# Varying a minibinder against peptidoglycan-associated lipoprotein

The target was peptidoglycan-associated lipoprotein from Pseudomonadota.

Target sequence: MRTIKALAAMAMMLVIAACSSNQQEQAAGASTTVTPGSVADFRQNVGDRVFFDTDMSNIREDGRQTLTRQAEWLKKYTNYQITIAGHCDERGTREYNLALGERRANAAKQYLVAQGIPAQRIQTISYGKERPDPVGSDEAAWARNRRAVTELQ

Starting binder: GLRLVSVDERIDGRRLVLTFRYEDDDDDDDDLDTELFLELLFQRLDHLNAVADFRDGELKVWVPNADKLSEEEREEIREEAREQAQEALEEARQ

All structures and binding effects here were computed rather than measured, and may be mistaken.

## Step 1: D12K, F42E, V51M

In the binder, loop residue D12 grazed the target's T93, F42 in helix 1 lay against its R103, and V51 in strand 3 nestled among its Y96, A99, L100 and R103. The variant ranked far worse than the start, which remained the parent sequence. No reliable pose emerged. Losing the ring or crowding the valine's site could have been responsible, but the swaps were not tested separately.

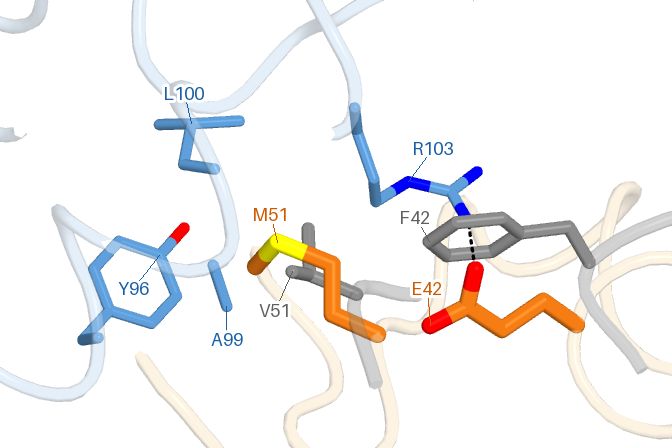
V51M and F42E near target Y96, A99, L100 and R103, with old side chains gray, new ones orange and target residues blue. Each close-up shows one of several predicted models, with close polar atoms joined by dashes; the text counts only contacts that most of the models share.

## Step 2: D12T, E39D, F42N

Alongside D12 and F42, this step changed the binder's E39, a helix 1 residue hydrogen-bonded to the target's Q110. It came out far behind in the prediction and was dropped. T12 still brushed target T93, but D39 lost the hydrogen bond and N42 only skimmed target R103. The smaller side chains probably fell short of the target helix.

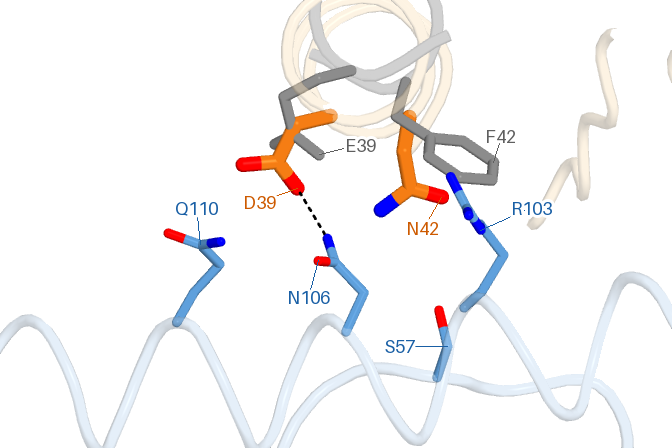
E39D and F42N beside target R103, N106 and Q110.

## Step 3: F42M, K60Q, P64L

On binder strand 4, K60 formed a salt bridge with the target's E95 and P64 rested against its D55; F42 covered its R103. The triple swap was far inferior by the score, so the parent stayed. Its placement was uncertain, although glutamine could not have supplied the charge that paired with E95.

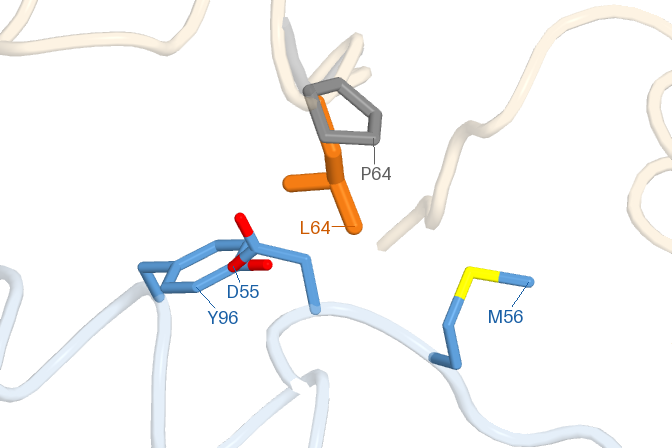
P64L, laid onto the parent's pose, near target D55, M56 and Y96.

## Step 4: E39Q, V51I, K60I

These swaps touched the binder's hydrogen bond to target Q110, its valine on the patch around target L100, and its salt bridge to target E95. Predicted to bind much more weakly, the variant was discarded. It had no dependable pose. The first two changes were chemically mild, making the lost lysine a suspect, though an unproven one.

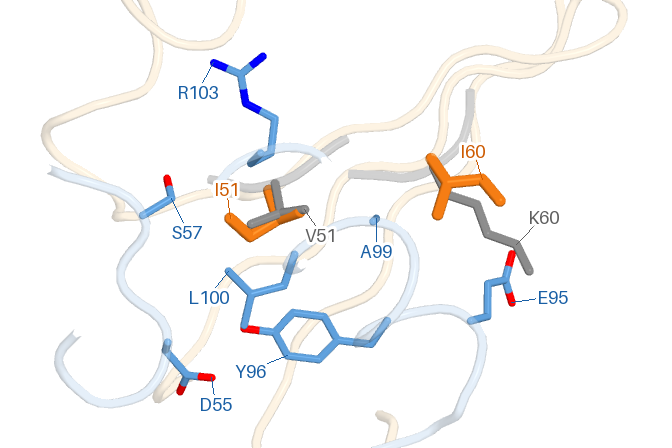
V51I and K60I among target E95, Y96, A99, L100 and R103.

## Step 5: E39N, N49Y, K60E

The binder's N49 sat in a loop against the target's M56, while E39 and K60 reached target Q110 and E95. The combination ranked far worse and was set aside. The model could not place it convincingly. A glutamate facing E95 would have turned attraction into repulsion, and the tyrosine may have been too bulky.

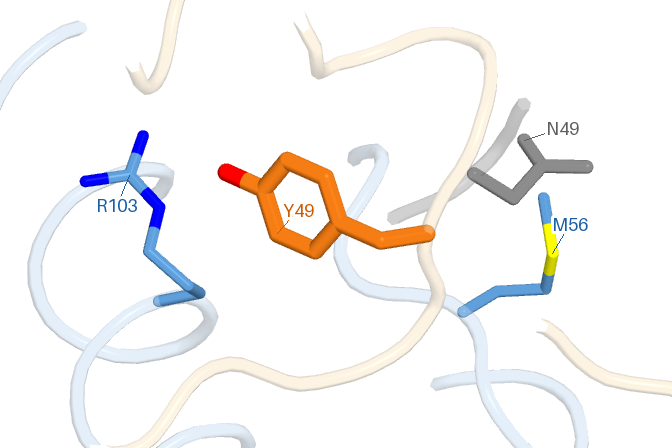
N49Y, superimposed on the parent's pose, with target M56 and R103.

## Step 6: R15Y, F42R, V51G

R15, on binder strand 2, paired with the target's D55 and leaned on its Y96; F42 and V51 both met its R103. The prediction put this variant far behind, leaving the parent unchanged. No trustworthy complex was found. Glycine gave up the valine's nonpolar surface, and arginine at 42 may have repelled R103.

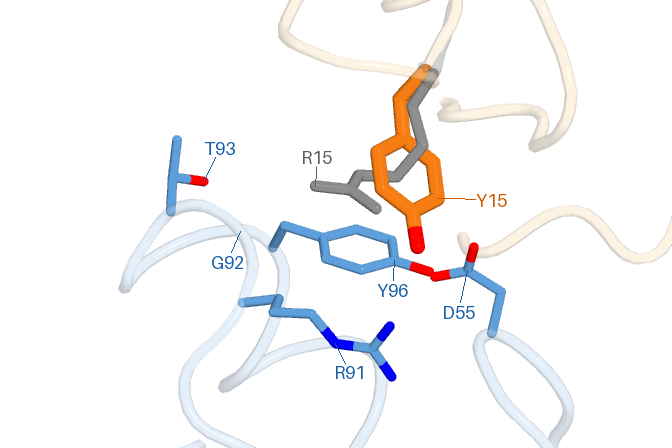
R15Y, placed on the parent's pose, near target D55, R91, T93 and Y96.

## Step 7: N49T, V51Y, W62Y

The binder's W62, on strand 4, covered the target's E95, Y96 and A99, sharing the last two with V51; N49 touched target M56. By the score the result was far inferior, and none of it was kept. The pose was unresolved. Enlarging one central side chain while shrinking its neighbor plausibly spoiled the fit.

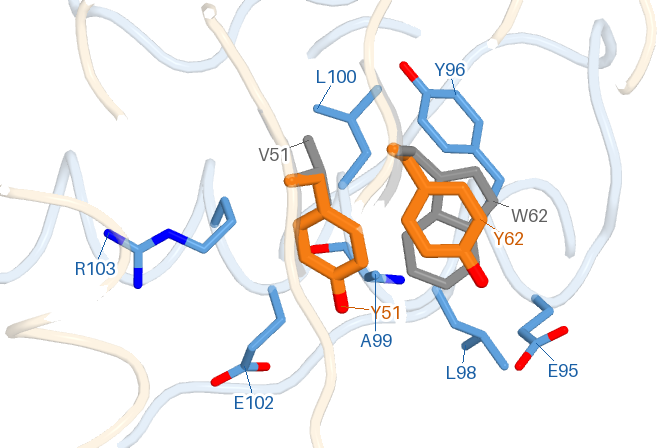
V51Y and W62Y, overlaid on the parent's pose, facing target E95, Y96, A99, L100 and R103.

## Step 8: R10E, F42W, Q43F

Of these binder residues, only F42 had a lasting contact, with the target's R103; R10 on strand 1 and Q43 in helix 1 had none. The variant ranked better and became the parent sequence.

W42 spread across target E102, R103 and N106 and made a hydrogen bond involving the backbone with R103, as did the binder's A50. E10 and F43 made no lasting contact. The broad indole, well suited to lying against an arginine, was the likeliest contributor, though it was not isolated.

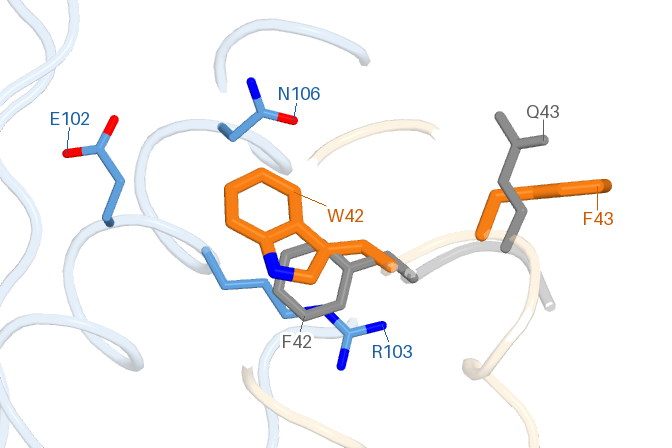
F42W and Q43F with target E102, R103 and N106.

## Step 9: E39N

In the new parent, the binder's E39 lay against the target's N106 and hydrogen-bonded to it. The swap came out about level in the prediction, and E39 was retained. Asparagine preserved the hydrogen bond with less packing, suggesting that the negative charge mattered little here.

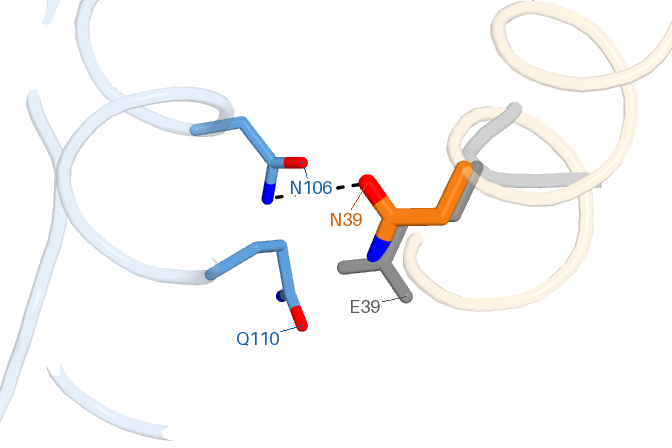
E39N beside target N106 and Q110.

## Step 10: R15Y, W42R, E80Y

The binder's R15 engaged target D55 and Y96, W42 spanned target E102, R103 and N106, and E80 in helix 2 made no regular contact. Binding was predicted to be much weaker, so the parent stood. No credible pose was obtained. R15Y and arginine at 42 had also appeared together in step 6, so their effects remained entangled.

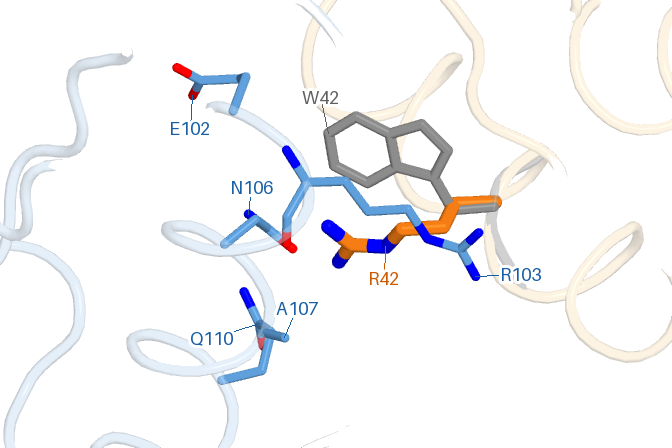
W42R, laid onto the parent's pose, near target E102, R103, N106 and Q110.

## Step 11: R15V, W42E, A52F

R15 and W42 changed again, along with A52 on binder strand 3, which only brushed the target's A99. This set ranked far worse and was not carried forward. The binder's position could not be settled. Glutamate might have seemed a natural partner for target R103, but it lacked the ring's surface and would also have neighbored target E102.

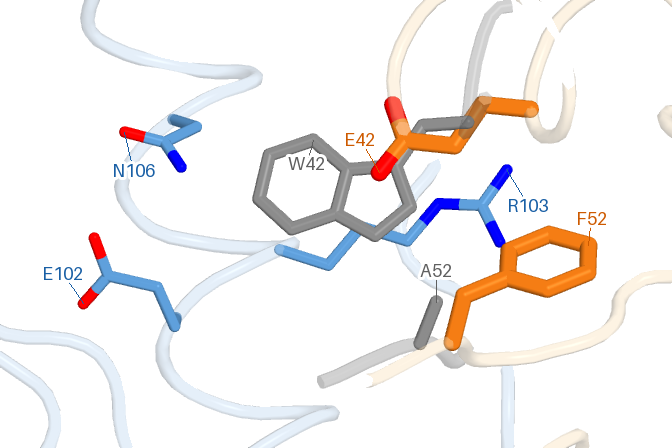
W42E and A52F with target E102, R103 and N106.

## Step 12: W42V, D53T, P64A

Binder D53, on strand 3, sat close to the like-charged E95 of the target; W42 covered the region around target R103, and P64 touched target D55. The variant was inferior by the score, and the parent was kept.

T53 hydrogen-bonded to E95, A64 still met D55, and the binder's V51 regained contact with R103. V42, however, reached only R103. Losing the tryptophan's wider coverage probably outweighed those gains.

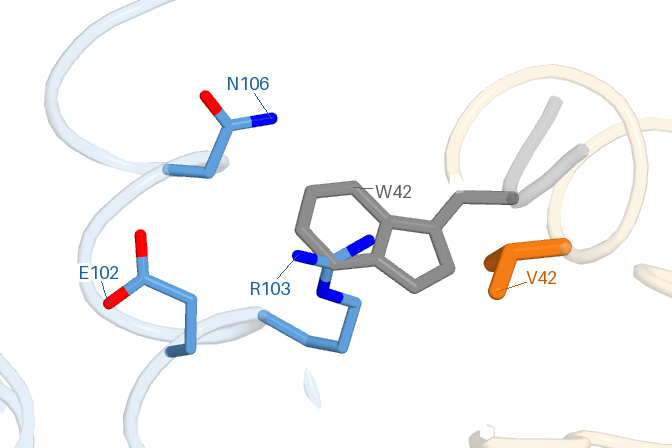
W42V facing target E102, R103 and N106.

## Step 13: R15L, D53A, F54W

The binder's R15 held a salt bridge to target D55 and both packed and hydrogen-bonded with target Y96. D53 lay near target E95, and F54 on strand 3 had no persistent contact. The variant was predicted to bind more tightly and became the parent sequence.

L15 stayed against Y96, while the binder's R14 took over the bridge to D55. A53 grazed target A99, and W54 made no persistent contact. Removing an acid near E95 may have helped, as may the new division of labor on strand 2.

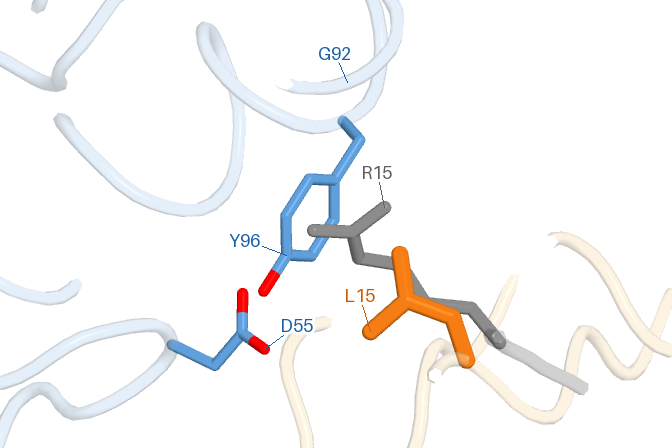
R15L near target D55, G92 and Y96.

## Step 14: E58V

E58, on binder strand 4, was another carboxylate close to the target's E95. This single swap came out ahead in the prediction and was carried forward. V58 made no stable contact itself, but the binder's I11 now rested on target G92. Relief of charge repulsion was the simplest explanation, perhaps helped by valine's preference for strands.

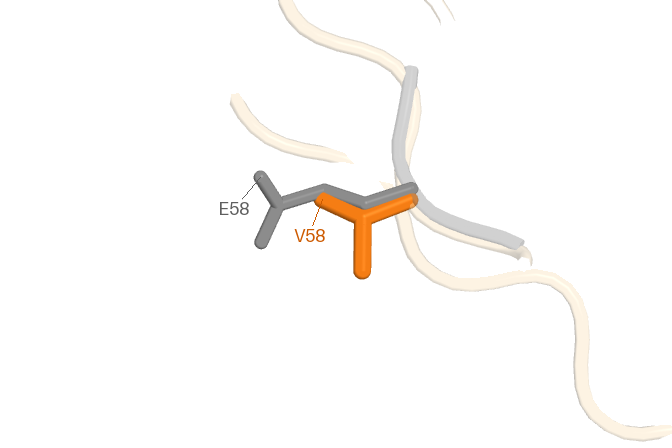
E58V, with no target residue near enough to be drawn.

## Step 15: R14A

The binder's R14 bridged to the target's D55 but also lay near its positively charged R91. Alanine ranked far worse, so arginine stayed. A14 lost touch with the target, and the contact between binder I11 and target G92 vanished too. The bridge apparently anchored this edge and was worth more than any repulsion from R91 cost.

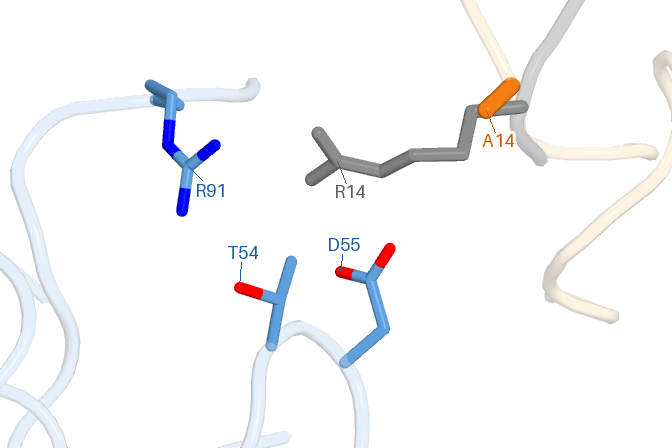
R14A beside target T54, D55 and R91.

## Step 16: I11T, L15A, A52V

In the binder, loop residue I11 sat on target G92, L15 on target Y96, and A52 lightly on target A99. The variant fell far behind in the prediction and was not adopted.

T11 and A15 both lost their contacts, while V52 still only grazed A99. The binder's E10 gained a hydrogen bond to target T93, but W42 lost target E102. Trimming the nonpolar side chains probably loosened this edge.

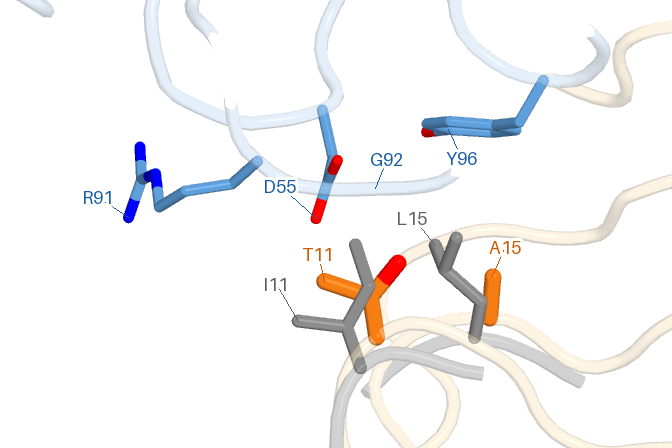
I11T and L15A near target D55, R91, G92 and Y96.

## The final design and what the target wanted

The best design came from step 14 and carried R10E, R15L, F42W, Q43F, D53A, F54W and E58V. It ranked far better than the start, with a confidently predicted interface.

Final binder: GLRLVSVDEEIDGRLLVLTFRYEDDDDDDDDLDTELFLELLWFRLDHLNAVAAWRDGVLKVWVPNADKLSEEEREEIREEAREQAQEALEEARQ

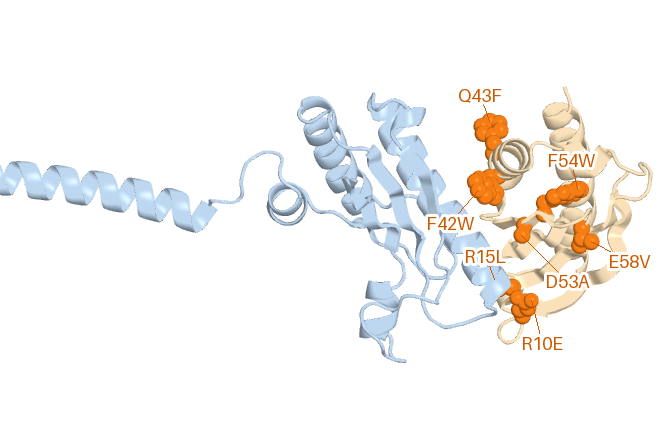
The final complex, with the target pale blue, the binder pale orange and side chains that differ from the start as orange spheres.

The predictions favored nonpolar coverage of the target helix: binder V51 on target Y96, A99 and L100, W62 on E95, Y96 and A99, and a large aromatic at binder position 42, preferably tryptophan, across E102, R103 and N106. At the edge they favored sizable aliphatic side chains, with binder L15 on target Y96 and I11 on G92. Binder N49 and P64 rested against the target's loop at M56.

Around this core they favored complementary charges: binder R14 to target D55, the best-supported pairing, K60 to target E95, and the untested D46 to target R103. Binder position 39 accepted either glutamate or asparagine.

The predictions argued against acids near target E95, particularly at binder position 58 and probably 53, and against removing R14. Nonaromatic residues at 42 and every replacement of V51, K60 or W62 also fared poorly, though always alongside other swaps, so those warnings were less certain.